# Study problems: a helical minibinder against a lactoylglutathione lyase family enzyme

The target is a bacterial catechol 2,3-dioxygenase-like lactoylglutathione lyase family enzyme.

Target sequence: MDWKLEVLVIPVSDVDRAKEFYAGKLGFSLDTDFAPNEHFRVVQVTPPGSACSIVFGKGLPTGSQMKGCQFVVADIAAAADQLTGAGIEHSGMVHFADGAQTPGRDPQDADYGTFVFFDDPDGNTWSVQQGKR

Starting binder, the first baseline: SKTKKRIKETFKKRLLKIVSSDPDLLKKAKELIKNLMGATMKEIGKIKDKMLEAINKKIKETGDPKFEVIREQVGEAMNELLFQLFLVEISEQ

In silico complex, binder last:
Amino acid sequence: MDWKLEVLVIPVSDVDRAKEFYAGKLGFSLDTDFAPNEHFRVVQVTPPGSACSIVFGKGLPTGSQMKGCQFVVADIAAAADQLTGAGIEHSGMVHFADGAQTPGRDPQDADYGTFVFFDDPDGNTWSVQQGKR
Amino acid sequence: SKTKKRIKETFKKRLLKIVSSDPDLLKKAKELIKNLMGATMKEIGKIKDKMLEAINKKIKETGDPKFEVIREQVGEAMNELLFQLFLVEISEQ
């Protein structure tokens, strides 16, 4: 039986700021923004090409700041440019050599060898990895 | 849907148990959940507001710390109901 990850709920301290970051700056699809009262709000955004949505809001079950989640993209240089153009601070392209994070694209330009890291305004951490072109 | 009805029935039992120690809150809860099975998520949000208002009145009138615990438990139960209904809604799309 297939197990599909459908929703990631992330903690945020300012829902409108998070909405602007993910739906505005990153351009993720805004699928839901619903608040039946002042105590509960759910915002659902979906990355382009993803079946899994990111959910944040008020009154939601959340834990510590999210770490270790990763996007895969077809063109990591374009993704880095998109982050820069949106005013999002990021690591620039990096790769791993001799167990260390090293500035720049993977020297062999291998699939899955180049990364970009960035945080959202609430300190949730994202990795972006160069996938297959 | 049958899943939404089960979630709402489970919530009804939980709410009534939380408020069972106070006759006024129990009566108020029964009144507010009369039409829960057909209620929209917006209407459920209003039920939460009215329950919390009634509990806040008890806190003000009695000063009894048990009502602060009841308020927290009711608030949590209502948010869980709304989140569960949201998860069913996105799954049924």

Every structure and every verdict below is computed, a judgement of how good an interface looks to a model, and no laboratory measurement stands behind any of it.

## M41L/K42E/I90R

Problem: Three binder substitutions go into the baseline together. M41, on helix 3, packs against the target's F34. K42, beside it, only grazes the target's F34 and P36. I90, near the end of helix 4, rests on the target's Q44. What does the set do?

Solution: It is predicted to be harmless, and the baseline stays. L41 still packs on F34, and E42 touches as lightly as K42 did. R90 gains a salt bridge to the target's E6 and hydrogen bonds to E6, Q44 and S53. Meanwhile the binder's F83 loses V9 and F86 loses V55, so the new polar contacts may be offset by lost nonpolar ones.

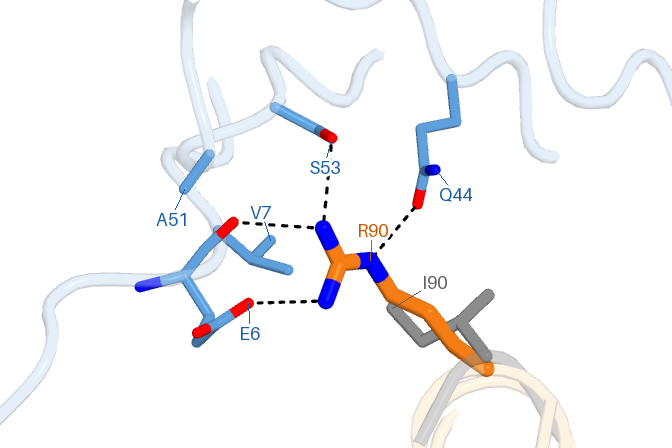
Close-up of I90R, with the old side chain in gray, the new one in orange and the target's E6, V7, Q44, A51 and S53 in blue. Dashes in these pictures mark polar contacts in a single prediction; the text counts only contacts that most of the models share.

## K42E/L82V

Problem: K42E returns, now with L82V. The binder's L82, on helix 4, packs on the target's P36 and F40, while K42 grazes F34 and P36. Does a smaller nonpolar side chain serve at 82?

Solution: The modelled interface deteriorates badly, and the baseline holds. The model no longer places the binder with confidence, so there are no new contacts to read. Valine is shorter than leucine and may fill less of the space by P36 and F40, though K42E could contribute.

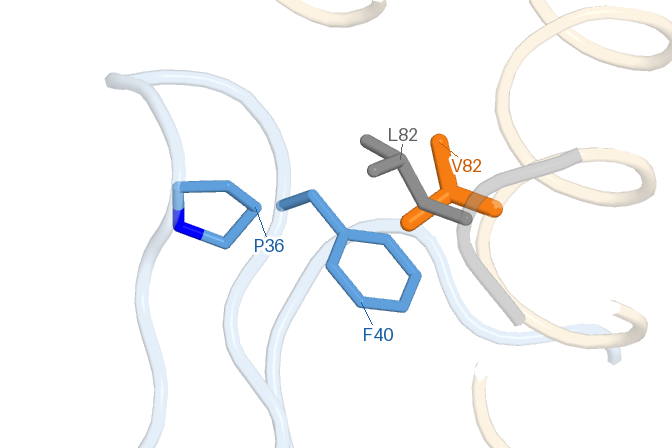
Close-up of L82V beside the target's P36 and F40.

## K48R/F83Q

Problem: The binder's K48, on helix 3, packs on the target's H39. F83, on helix 4, packs on the target's V9, F40, L60 and P61. The baseline receives K48R, which keeps the positive charge, and F83Q, which swaps an aromatic ring for a polar amide. What follows?

Solution: This design is far inferior by the score and is dropped. No trustworthy placement emerges. A likely reason is that glutamine is a poor match for the mostly nonpolar surroundings of F83, but the pair is not separated here.

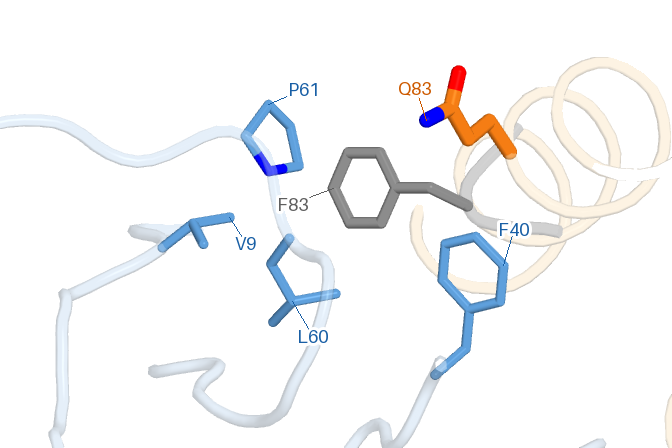
Close-up of F83Q with the target's V9, F40, L60 and P61.

## M41I/N79L/L82I

Problem: All three substitutions put branched nonpolar side chains on the binder. In the baseline M41 packs on the target's F34, N79 on F40, and L82 on P36 and F40. Is more grease, or a different shape of it, useful?

Solution: It is predicted to bind much worse, so the baseline is unchanged. The model loses confidence in where the binder sits. All three residues differ in shape from those they replace, which may disturb the packing, but nothing shows which one matters most.

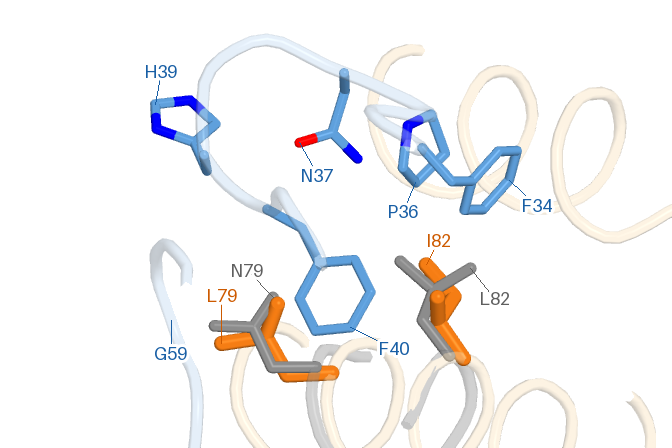
Close-up of N79L and L82I near the target's F34, P36, N37, H39, F40 and G59.

## D49N/F83I

Problem: The binder's D49, on helix 3, hydrogen-bonds to the target's N37, and F83 packs on V9, F40, L60 and P61. D49N removes a negative charge, and F83I replaces the ring with a branched aliphatic chain. How does the baseline take it?

Solution: A large predicted loss; the baseline stands. Again there is no dependable pose to inspect. Isoleucine is nonpolar but smaller than phenylalanine and has no ring, so it may cover the four target residues less fully. D49N is not cleared or blamed by this result.

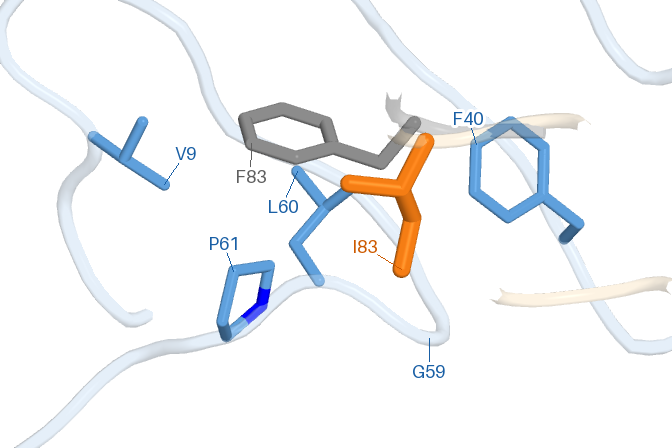
Close-up of F83I with the target's V9, F40, G59, L60 and P61.

## D49E/L82F

Problem: D49E keeps the charge but lengthens the side chain that bonds to the target's N37. L82F enlarges the binder residue packed on the target's P36 and F40. Can the baseline absorb both?

Solution: The pair is inferior by the score, and the baseline remains. F82 still packs on P36 and F40, but E49 merely brushes N37, and the hydrogen bond from the backbone of the binder's G45 to N37 disappears. The visible damage is around N37, perhaps because the extra length or bulk shifts the helices slightly.

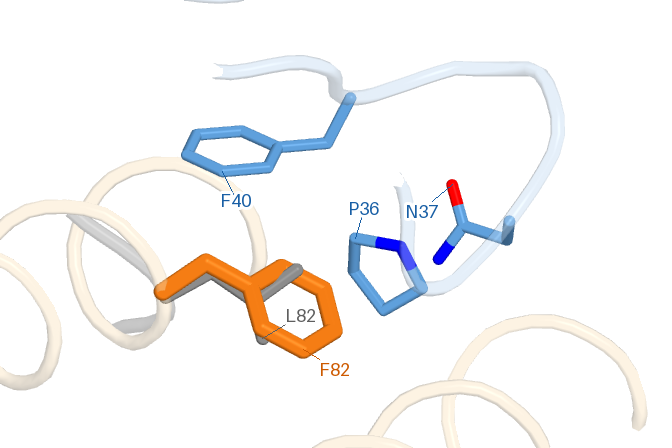
Close-up of L82F with the target's P36, N37 and F40.

## L82R/F83L

Problem: Two neighbors on the binder's helix 4 change at once. L82, on the target's P36 and F40, becomes arginine; F83, on V9, F40, L60 and P61, becomes leucine. Where does the binder settle?

Solution: Somewhere else, and it is predicted to bind worse, so the baseline is kept. In the altered pose R82 forms a salt bridge with the target's E6, and L83 packs on V7. One charge pairing apparently does not repay the nonpolar contacts that both positions give up.

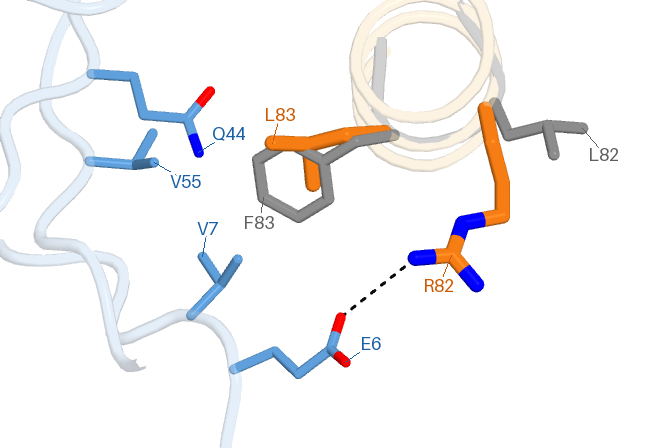
Close-up of F83L and L82R, the old binder laid onto the new pose, with the target's E6, V7, Q44 and V55.

## M41V/G45Y/F86T

Problem: The binder's M41 packs on the target's F34, G45 gives a backbone hydrogen bond to N37, and F86 packs on T32, V42, Q44 and V55. The baseline takes a smaller residue at 41, a large ring at 45 and a small polar residue at 86. What is the effect?

Solution: The substitutions are predicted to be very harmful together, and the baseline survives. The binder's position is no longer modelled reliably. Tyrosine may crowd the close approach that glycine permits, and threonine gives up most of F86's nonpolar surface; either could account for the loss.

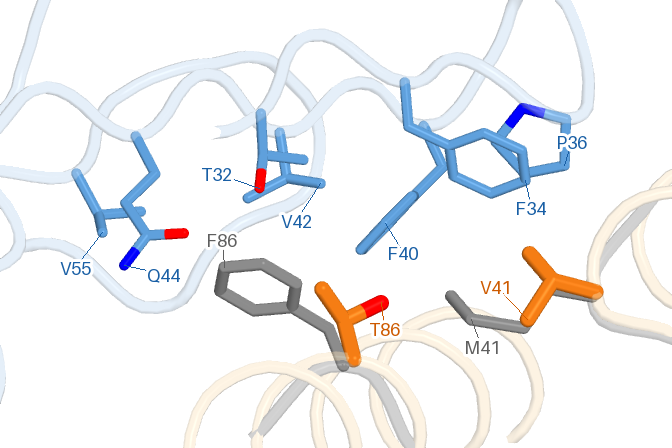
Close-up of F86T and M41V, laid onto the earlier design's pose, with the target's T32, F34, P36, F40, V42, Q44 and V55.

## L52E/L82Q

Problem: The binder's L52, on helix 3, lightly touches the target's H39, and L82 packs on P36 and F40. Both leucines are exchanged in the baseline, one for a charged residue and one for a polar one. Is polarity tolerated?

Solution: Not by this prediction: the design is far inferior, and the baseline carries on. No confident arrangement is left to examine. Glutamine is less suited than leucine to nonpolar P36 and F40, which is a plausible cause, with L52E possibly adding to it.

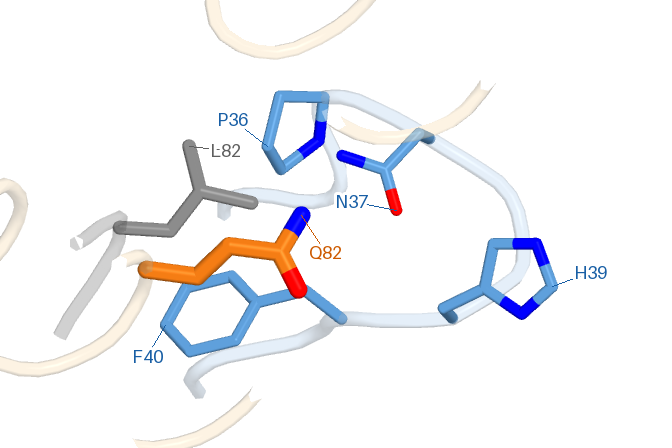
Close-up of L82Q with the target's P36, N37, H39 and F40.

## K42Y/I90R

Problem: I90R reappears, this time with K42Y. In the baseline the binder's K42 grazes the target's F34 and P36, and I90 packs on Q44. Does the new partner change the verdict?

Solution: Yes, the modelled interface improves, and this design becomes the baseline. Y42 still only grazes F34 and P36. R90 again pairs with the target's acidic E6 and hydrogen-bonds to E6, Q44 and S53. Opposite charges suit each other, but R90 made these same contacts in a design that gained nothing, so the credit belongs to the combination.

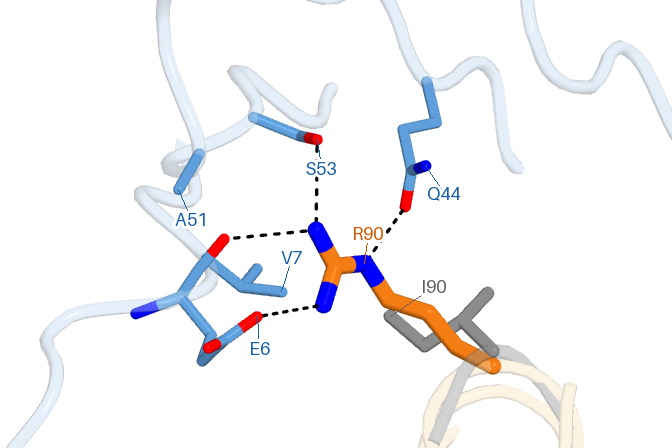
Close-up of I90R with the target's E6, V7, Q44, A51 and S53.

## L52A/L82I

Problem: In the new baseline the binder's L52 packs on the target's H39, and L82 packs on P36 and F40. L52A trims one side chain, and L82I reshapes the other. Does the interface hold?

Solution: It deteriorates sharply in the model, and the baseline is retained. I82 keeps P36 and F40, but A52 has no lasting contact with the target. The binder's N79 also loses G59, and F83 loses V9. Alanine is probably too short to reach H39, though the wider losses cannot be pinned on either substitution.

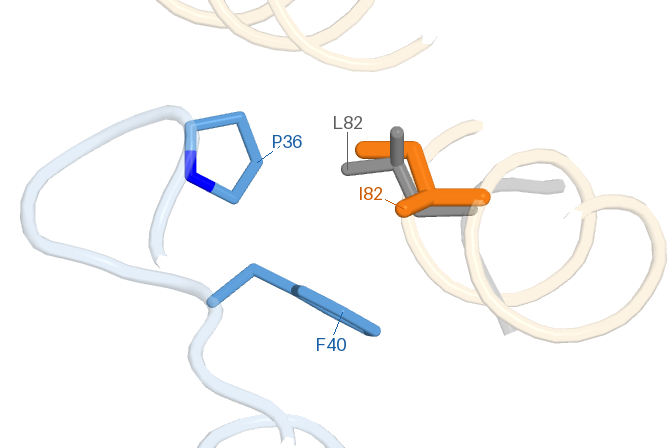
Close-up of L82I with the target's P36 and F40.

## K48R/F86L

Problem: The binder's K48 packs on the target's H39, and F86 now packs on V42, Q44 and V55. The baseline receives arginine at 48 and leucine at 86. Is a nonpolar stand-in enough for the ring?

Solution: The result is a predicted loss, and the baseline is not replaced. R48 still packs on H39, and R90 gains a hydrogen bond to the backbone of the target's A51. L86, however, trades Q44 and V55 for F34 and F40. Leucine, smaller and without a ring, may be unable to fill the same space.

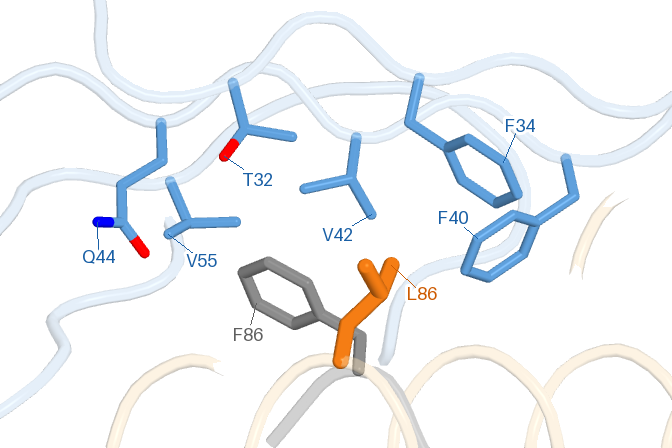
Close-up of F86L with the target's T32, F34, F40, V42, Q44 and V55.

## L82T/R90Y

Problem: The binder's L82 packs on the target's P36 and F40, while R90 holds E6 by a salt bridge and also contacts V7, Q44 and S53. Threonine replaces the first and tyrosine the second. What does the baseline lose?

Solution: A great deal, by prediction, so it stays as it was. The model offers no firm pose. Tyrosine has no positive charge to pair with E6, and threonine is smaller and more polar than leucine; both changes could hurt.

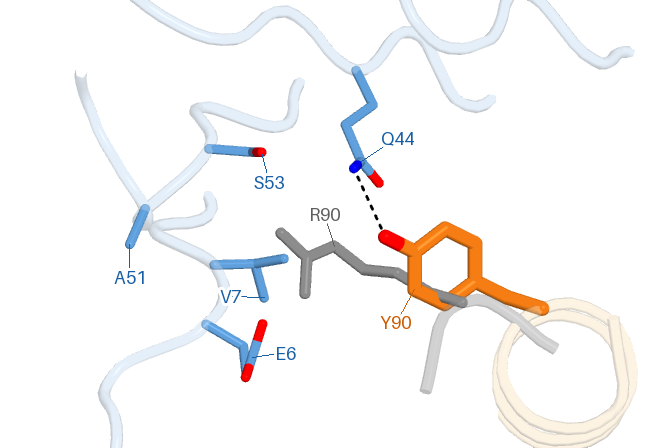
Close-up of R90Y with the target's E6, V7, Q44, A51 and S53.

## K48Y/D49N/S91R

Problem: The binder's K48 packs on the target's H39, D49 hydrogen-bonds to and packs on N37, and S91 has no steady target contact. The baseline takes an aromatic ring, a neutral amide and a positive charge at these positions. What comes of it?

Solution: This design is superior by a wide margin and becomes the baseline. Y48 packs on H39, N49 hydrogen-bonds to N37, E38 and H39, and R91 forms a salt bridge with E6. R90 gives up some contacts but keeps its own salt bridge there. Losing a negative charge near acidic E38 and adding a positive one near E6 both make sense, but the three shares are not separated.

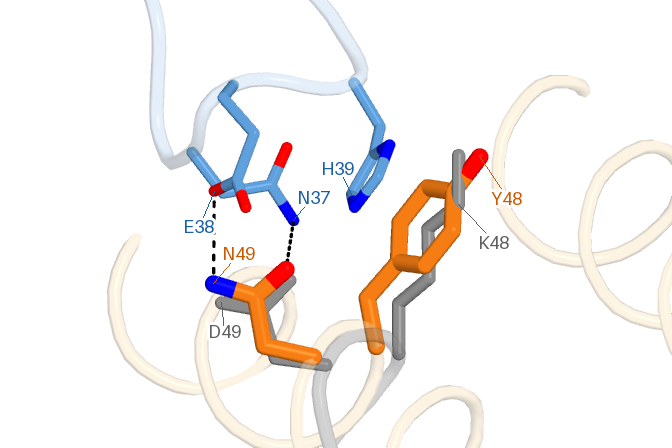
Close-up of D49N and K48Y with the target's N37, E38 and H39.

## M41L/L52V/F83M

Problem: Three nonpolar binder residues become other nonpolar residues. In the baseline M41 packs on the target's F34, L52 on H39, and F83 on V9, F40, L60 and P61. Are they interchangeable?

Solution: Apparently not: the design is predicted to bind worse, and the baseline persists. L41 keeps F34, but V52 hardly reaches H39, and M83 holds only F40 and P61. Shorter valine and ringless methionine plausibly cover less of the target.

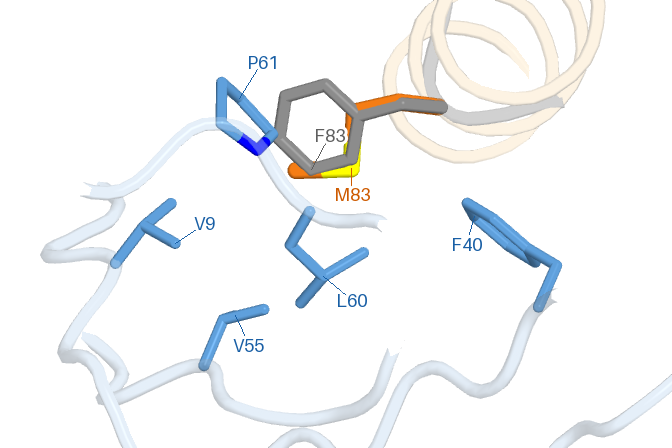
Close-up of F83M with the target's V9, F40, V55, L60 and P61.

## G45L/N79F/R91H

Problem: The binder's G45 makes a backbone hydrogen bond to the target's N37, N79 packs on F40 and G59, and R91 pairs with E6. Leucine, phenylalanine and histidine take their places in the baseline. Is there room?

Solution: The model suggests not, with a large predicted loss, and the baseline stays put. No pose is credible enough to read. The added bulk at 45 and 79 may clash, and histidine carries a less dependable positive charge than arginine; the causes remain entangled.

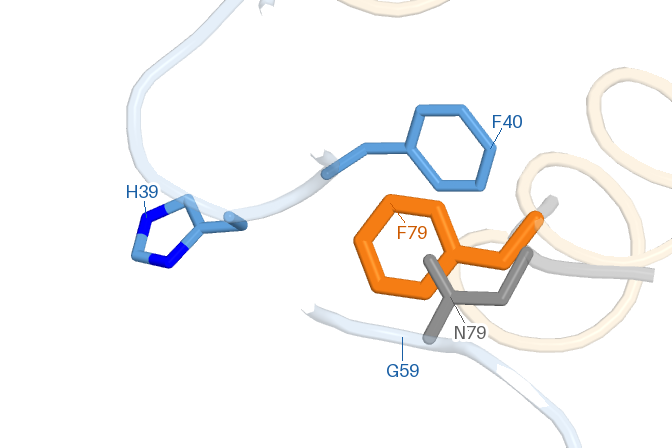
Close-up of N79F with the target's H39, F40 and G59.

## L36I/V69E

Problem: The binder's L36, on helix 2, and V69, early on helix 4, have no steady contact with the target. L36I is a subtle change, V69E adds a charge. Does the baseline notice?

Solution: Hardly. The pair is predicted to be harmless, with no gain to carry forward. Neither new residue touches the target, which fits a score that stays about level.

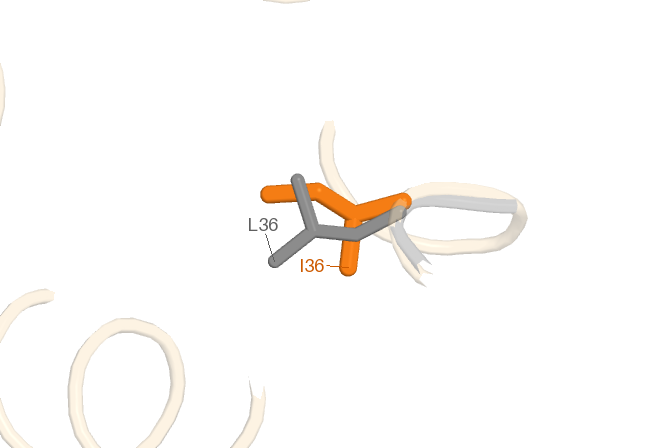
Close-up of L36I, where no target residue lies close enough to be drawn.

## The final design

The last baseline, K42Y/I90R plus K48Y/D49N/S91R, is the overall best, and is predicted to be far better than the start.

Final binder: SKTKKRIKETFKKRLLKIVSSDPDLLKKAKELIKNLMGATMYEIGKIYNKMLEAINKKIKETGDPKFEVIREQVGEAMNELLFQLFLVERREQ

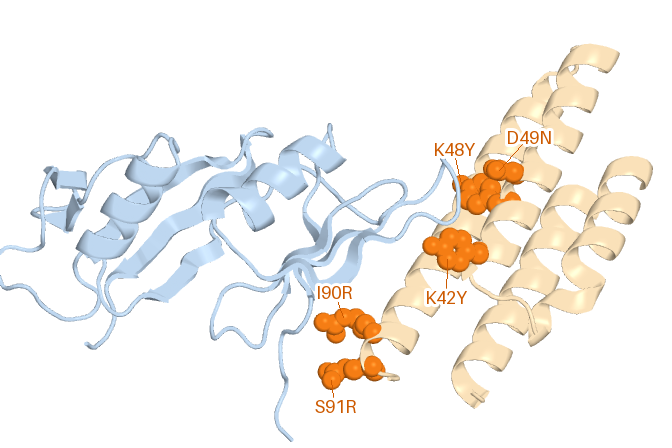
The whole final complex, target pale blue and binder pale orange, with the side chains that differ from the start as orange spheres.

## What this target wants from a binder

The predictions favor a nonpolar core on helix 4: leucine at 82 against the target's P36 and F40, and phenylalanine at 83 and 86 against V9, F40, L60, P61, V42, Q44 and V55. Every replacement tried at these three positions sits in a losing design, nonpolar ones included, though always with company.

On helix 3, the predictions favor methionine at 41, where leucine keeps the contact with F34; leucine at 52, long enough for H39; and glycine at 45, close to N37. Asparagine at 79 is also best left alone, since neither larger nor greasier substitutes appear in a successful design.

At the edges, charge and polarity matter. Arginines at 90 and 91 suit acidic E6, and tyrosine at 48 with asparagine at 49 suits the N37 to H39 loop. These gains came in groups, so their separate worth is unknown. What to avoid is polar or shortened side chains in the core, bulk at 45, and trading core packing for a lone salt bridge.